A tyrosine on one of the target's loops, lying against the nanobody's CDR3, is the landmark of this site. The target is a response regulator receiver protein from Pseudoalteromonas, possibly just one domain of it. Every structure and outcome here is a computer prediction, and none is a laboratory measurement.

Target sequence: MIKKTLLSLGCILALSSFGAFASGKWHTSKINSVYPTSQGGFVLTFKTNAPDCSQAINAVNKYHYVEVNKHSMTIEGANKIYSLALMAAASGKAMSFYYDSTSDKCYINRAHVQF

Starting nanobody: DVQLVESGGGLVQAGGSLRLSCAASGFTFSNYIMYWGRQAPGKGREWVSGINNDGDITAYASSVKGRFTISRDNAKNTLYLQMNNLKPEDTALYYCVKLRFPVNGPPSDDGDEFYWGQGTQVTVSS

A model of the two together, with the target as the first chain:
């Protein structure tokens, strides 16, 4: 049986649903608020809105979710992004973040702060 | 005892302007996101505009963008809506709306609670 043929076709179709965001976008802004939740995740808002985060107008500052065990987010990953967010907020530095522009939760799964 | 008292509504001809005010009391106004909502006759409530607690981020329904301007004066605990180039379809009861919680927190899965004022009537004649 040719294992490589089945894996290549299945992997191609499965890759369209992998944990990386299909329409991920980068945005850079200073943090406005940090809102942890009891489920081990948190929500960030920013001083400037990410233009491709589609949320209803009642989300005036758009909400960017980090939810443990969702969107390929582990508790360890969430904790690292949370620590980076706290440092950026406390020091007044902008955070660059990679978010899912197709989700109404505009999930974050990568972040960067330049010193 | 949260109070939201809207004023400045009235009858105006199409193309005219009105400025709505909302006097807020019973809470720390500067900690809350504020909104204008409206309800046209025979229609459900809809969001018109929102403004964050500092006043530096605003949002508008597409039907009013470019014609309406939301603002706030945190020293006077007052929310404003400047409405220009009014159209008959803007006829509605306009409400000042406060988010239930004091911080810019995310909506819950079962929906957010909002406090709505009594409203001020805006009628735009053709």
């Amino acid at each position: 049986m040719i294992k490589k043929t089945l894996l290549s076709l299945g992997c191609i179709l499965a890759l369209s649903s992998f944990g990386a965001f299909a329409s991920g976008k980068w945005h850079t802004s200073k943090i406005n608020s940090v809102y942890p939740t009891s489920q081990g995740g948190f929500v960030l808002t920013f001083k400037t809105n990410a233009p491709d985060c589609s949320q209803a107008i009642n989300a005036v500052n758009k909400y960017h979710y980090v939810e443990v065990n969702k969107h390929s987010m582990t508790i360890e990953g969430a904790n690292k992004i949370y620590s980076l967010a706290l440092m950026a907020a406390a020091s007044g530095k902008a955070m660059s973040f990679y978010y899912d522009s197709t989700s109404d939760k505009c999930y974050i799964n990568r972040a960067h702060v330049q010193f | 005892d949260v109070q939201l008292v809207e004023s400045g509504g009235g009858l105006v001809q199409a193309g005219g302007s009105l400025r709505l005010s909302c006097a807020a009391s019973g809470f720390t106004f500067s900690n809350y996101i504020m909104y204008w909502g409206r309800q046209a006759p025979g229609k459900g409530r809809e969001w018109v505009s929102g403004i964050n607690n500092d006043g530096d981020i605003t949002a508008y329904a597409s039907s009013v963008k470019g014609r309406f301007t939301i603002s706030r004066d945190n020293a006077k605990n007052t929310l404003y809506l400047q409405m220009n180039n009014l159209k008959p379809e803007d006829t509605a009861l306009y409400y000042c709306v406060k988010l239930r919680f004091p911080v810019n927190g995310p909506p819950s899965d079962d929906g957010d609670e909002f406090y709505w004022g009594q409203g001020t009537q805006v009628t735009v004649s053709s």

Residues are numbered sequentially along each chain, not by an antibody scheme. The landmark is target Y63. At the start, the binder's CDR3 meets it, along with target N61 and the strand residues Y35 and V43. The binder's CDR1, CDR2 and framework W47 rest on the target's I57, N58 and V60 loop. Both chains have a Y35 and an I57, so watch which is meant. Every replacement is in the binder, and each variant is built on and compared with the current lead, the best design so far.

Is predicted binding preserved, improved or reduced following I57W in CDR2?

Result: Reduced. Binder I57 lies against target V60, whereas the tryptophan variant has no reliable pose. The large ring may not fit there, and the starting design remains the lead.

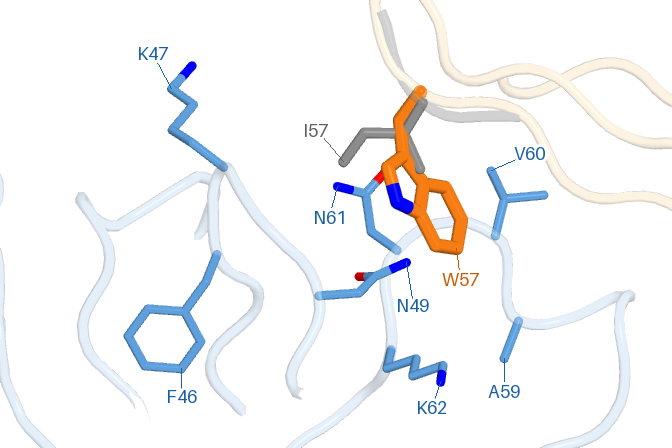
I57W laid onto the earlier design's pose near target N49, V60 and N61, with the old side chain gray, the new one orange and target residues blue. These views use one predicted model apiece and draw its polar contacts as dashes; some don't hold up in repeat predictions, and the text doesn't count them.

Should we expect N104G with F114Y, both in CDR3, to leave binding intact or change it?

Result: Change it, for the better. Binder N104 hydrogen-bonds to target N61 and Y63, while glycine only grazes target S33 and Y35. F114 has no stable contact, but tyrosine's added hydroxyl allows a hydrogen bond to target N58. That bond or a more flexible loop could be responsible. Both replacements are carried forward.

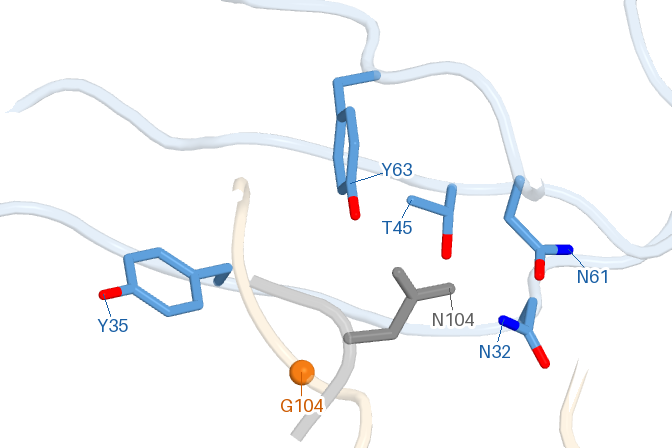
N104G with target Y35, N61 and Y63.

Relative to the current lead, is the variant with I57R and G105A predicted to bind more tightly or more loosely?

Result: More loosely. Binder I57 now packs against target N49 and V60. Arginine keeps those contacts and hydrogen-bonds to target N49, N61 and the backbone of F46 and K47. In CDR3, A105 settles against target Y35, which glycine only brushes, and binder N52 gains a hydrogen bond to target N61. These added contacts do not explain the decline, and the pair is dropped.

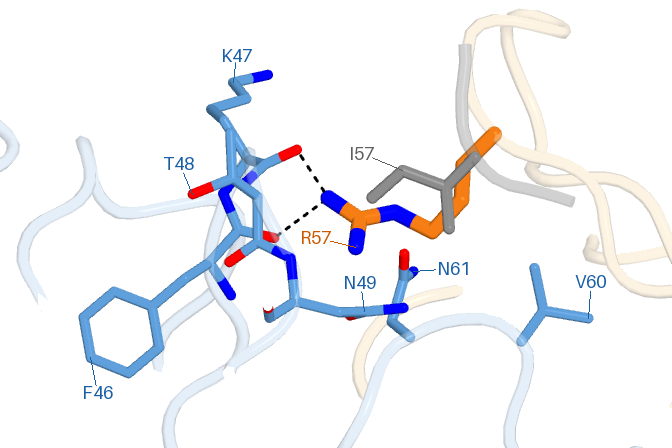
I57R with target F46, K47, N49, V60 and N61.

Does I57L preserve, improve or reduce predicted binding?

Result: It roughly preserves it. Leucine rests against target N61 instead of N49 and V60. A similarly sized aliphatic side chain seems acceptable here, but brings no advantage, so isoleucine stays.

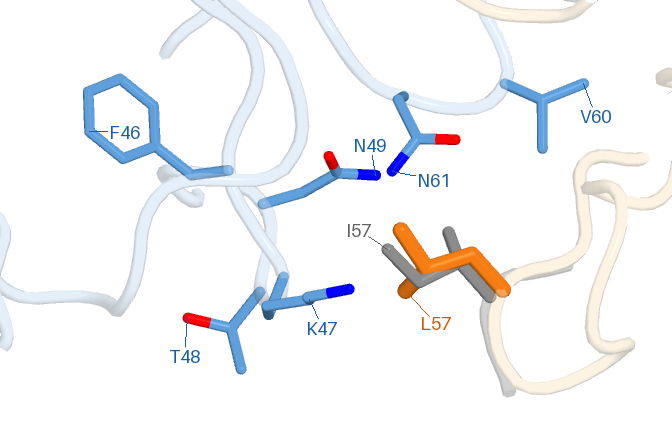
I57L with target N49, V60 and N61.

Would we expect binding to change with G104D, P106Y and Y114F together?

Result: Yes, greatly for the worse. No dependable pose emerges. In the lead, G104 skims target S33 and Y35, P106 nestles against target Y35, Y63 and Y65, and Y114 bonds to target N58. The variant adds a charge, swaps out the proline and removes a hydroxyl, and any of these could contribute. None is kept.

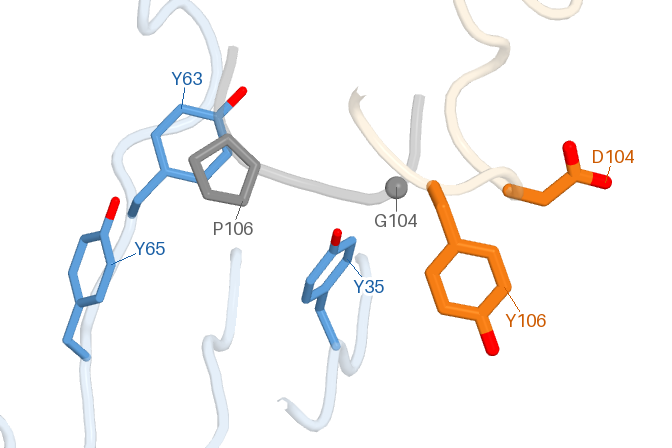
P106Y and G104D laid onto the earlier design's pose near target Y35, Y63 and Y65.

Is the P106V variant a tighter or a looser predicted binder than the current lead?

Result: Far looser. Proline's contacts with target Y35, Y63 and Y65 give way to an uncertain pose. Valine is also small and nonpolar, so proline probably supplies something more, such as a fixed backbone bend or a ring that stacks well on tyrosines. P106 stays.

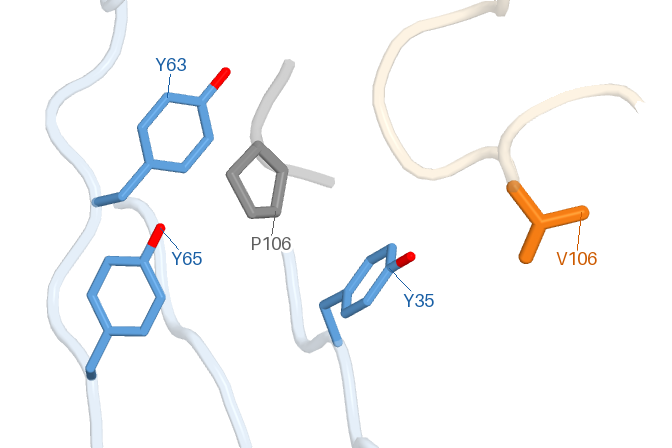
P106V laid onto the earlier design's pose near target Y35, Y63 and Y65.

Is predicted binding preserved, improved or reduced following I57Y?

Result: Sharply reduced. Isoleucine fits against target N49 and V60, but with tyrosine the binder cannot be placed reliably. Taken with tryptophan and leucine, this suggests that the position suits an aliphatic side chain better than a bulky ring. The lead is unchanged.

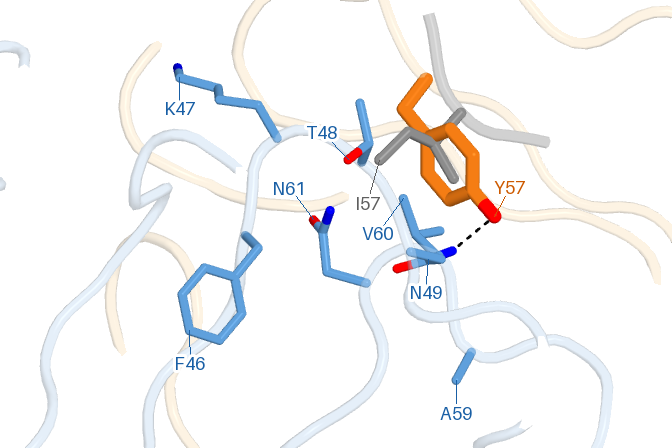
I57Y with target K47, N49, V60 and N61.

Should we expect A59T in CDR2 to leave binding intact or change it?

Result: Change it, for the better. Alanine packs against target I57. Threonine keeps that contact and adds a hydrogen bond to the same residue's backbone. Having both a methyl and a hydroxyl probably suits this spot, and T59 joins the lead.

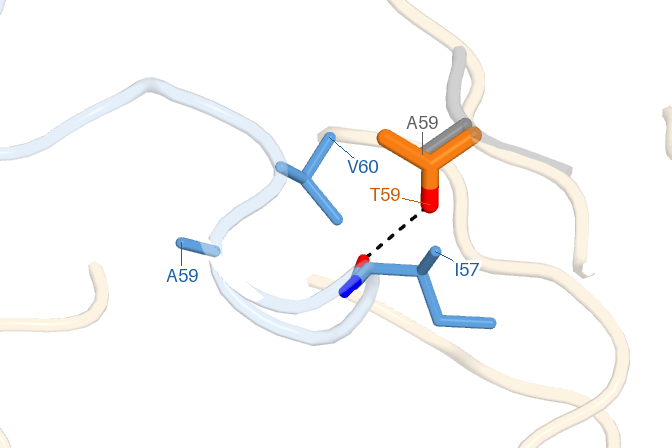
A59T with target I57 and V60.

Does T59H make a tighter or a looser binder in the prediction?

Result: A much looser one. Threonine packs on and bonds to target I57, while histidine yields no trustworthy pose. Its ring can form hydrogen bonds too, but may be too large so close to the target's backbone. T59 is retained.

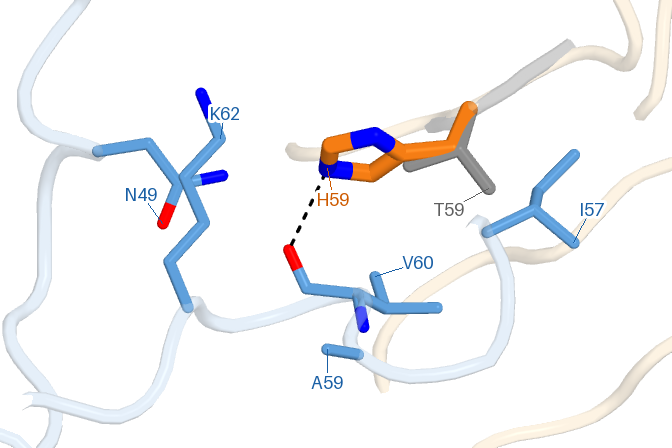
T59H with target I57, V60 and K62.

Is predicted binding preserved, improved or reduced by I51M in CDR2?

Result: Essentially preserved. Both side chains make only glancing contact with target V60, although binder T59 now also packs against it. Position 51 appears peripheral, and the lead keeps isoleucine.

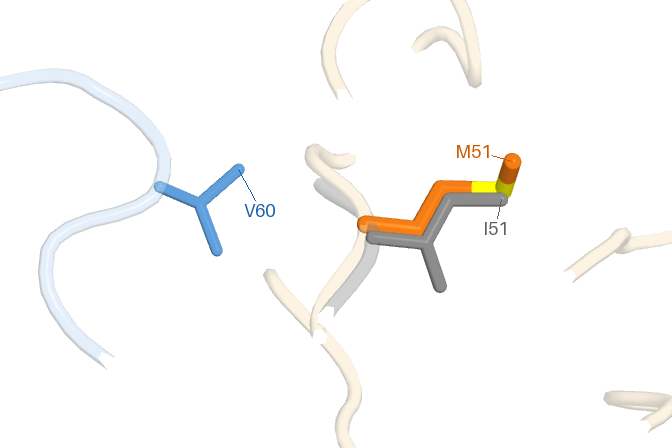
I51M with target V60.

Should we expect Y35L in the binder's CDR1 to change binding?

Result: No, it stays about the same. The tyrosine packs against target N58 and V60 and hydrogen-bonds to the N58 backbone. Leucine retains only the packing on N58, suggesting that this hydrogen bond is dispensable when a nonpolar side chain fills in. The replacement is not adopted.

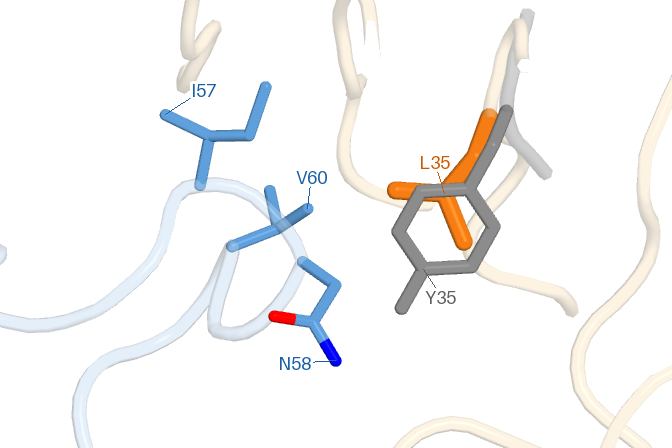
Binder Y35L with target I57, N58 and V60.

Against the current lead, is the variant with N52E and T59R in CDR2 predicted to be tighter or looser?

Result: Far looser. Binder N52 lightly touches target V60 and N61, and T59 holds target I57. With both changed, the pose becomes unreliable. Crowding at 59 would agree with the histidine result, but either new charge could also matter. Neither replacement is kept.

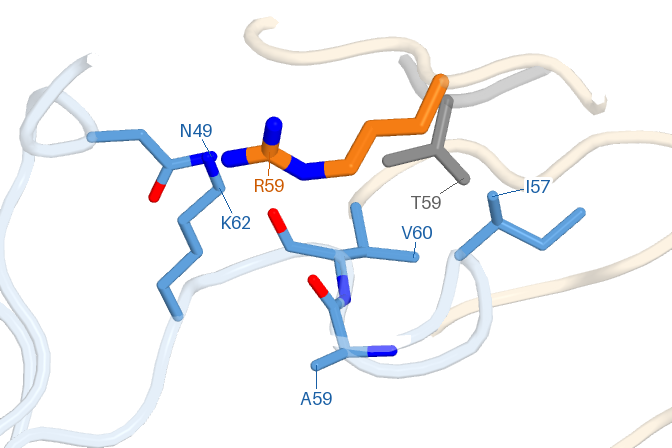
T59R laid onto the earlier design's pose near target I57, V60 and K62.

Is predicted binding preserved, improved or reduced following L99Y, G105L and E113D in CDR3?

Result: Improved. L105 keeps the backbone hydrogen bond that glycine makes to target Y63 in this lead, and adds packing against target Y35. Y99 brushes target Y63, where L99 has no lasting contact, and position 113 stays unengaged. The new packing is a plausible cause, but the effects cannot be separated. All three go forward.

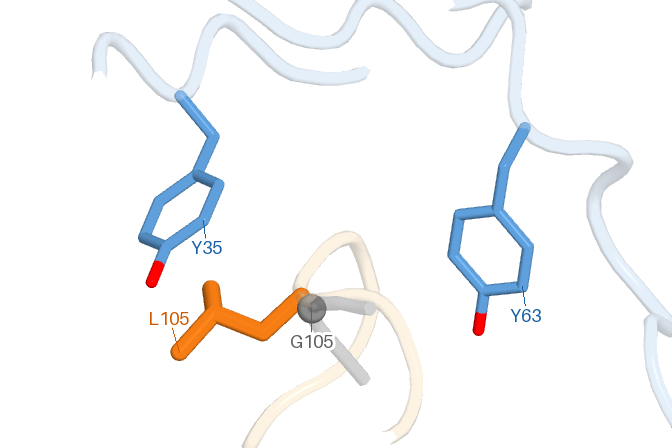
G105L with target Y35 and Y63.

Should we expect L105I to leave binding intact or change it?

Result: Change it, for the better. Isoleucine still packs against target Y35, while the backbone bond to target Y63 disappears. The contacts alone do not explain the gain, though branching nearer the backbone may stiffen the loop or fit the ring better. I105 enters the lead.

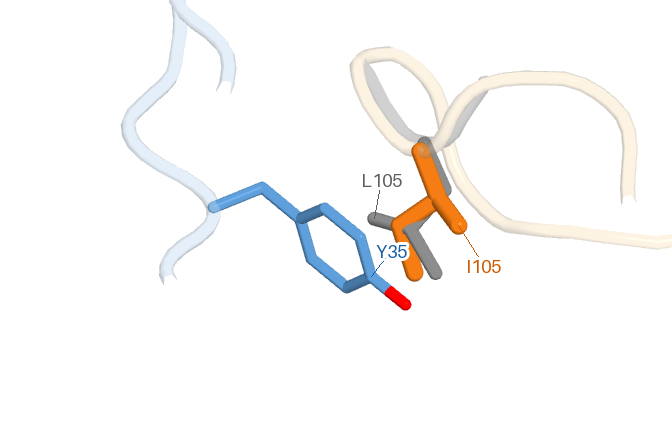
L105I with target Y35.

Is the variant with binder Y35D and T59S a tighter or a looser predicted binder?

Result: Much looser. Aspartate loses the tyrosine's hold on target N58 and only grazes V60. Serine keeps the bond to the target I57 backbone but loses the packing, and binder Y114 no longer bonds to target N58. Elsewhere, binder N53 bonds to target N32, binder D54 forms a salt bridge with target K47, and binder I57 meets target T48. These gains apparently cannot offset a weakened grip on the loop, and the pair is dropped.

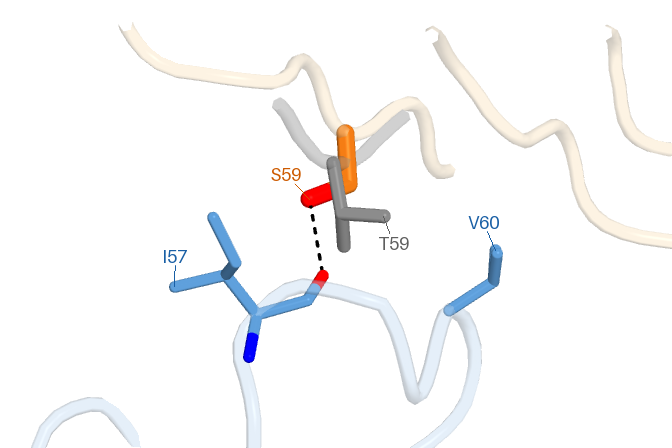
T59S with target I57 and V60.

The best design overall carries A59T, L99Y, N104G, G105I, E113D and F114Y. It is predicted to bind far better than the start, with a confidently modelled interface.

Final sequence: DVQLVESGGGLVQAGGSLRLSCAASGFTFSNYIMYWGRQAPGKGREWVSGINNDGDITTYASSVKGRFTISRDNAKNTLYLQMNNLKPEDTALYYCVKYRFPVGIPPSDDGDDYYWGQGTQVTVSS

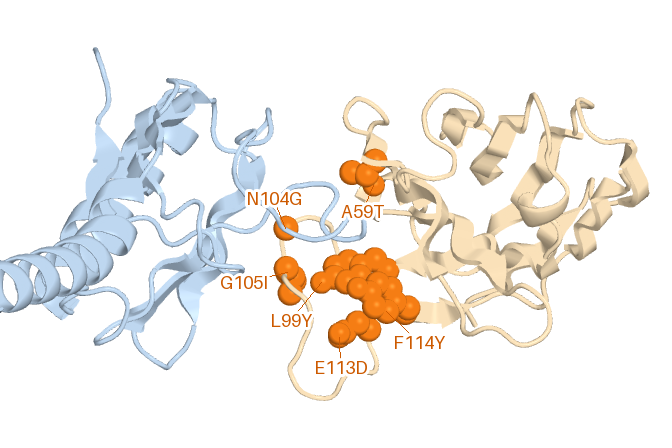
The whole final complex, with the target pale blue, the binder pale orange and side chains that differ from the start as orange spheres.

The predictions favor a binder that covers two patches. On the target's tyrosine patch, they favor isoleucine at binder position 105 against Y35, proline at 106 against Y35, V43, Y63 and Y65, and the unvaried P107 against Y63. On the target's I57, N58 and V60 loop, they favor threonine at binder position 59, isoleucine or leucine at 57, and tyrosine or leucine at 35, alongside the unvaried I33 and W47. Binder Y114 adds a hydrogen bond to target N58, though its benefit is seen only together with G104.

They disfavor aromatic rings at binder positions 57 and 59, and the loss of P106. Variants with a new charge at 35, 52, 57, 59 or 104 also fare worse, though each carries other replacements. Throughout, snug packing appears a better guide than added hydrogen bonds alone.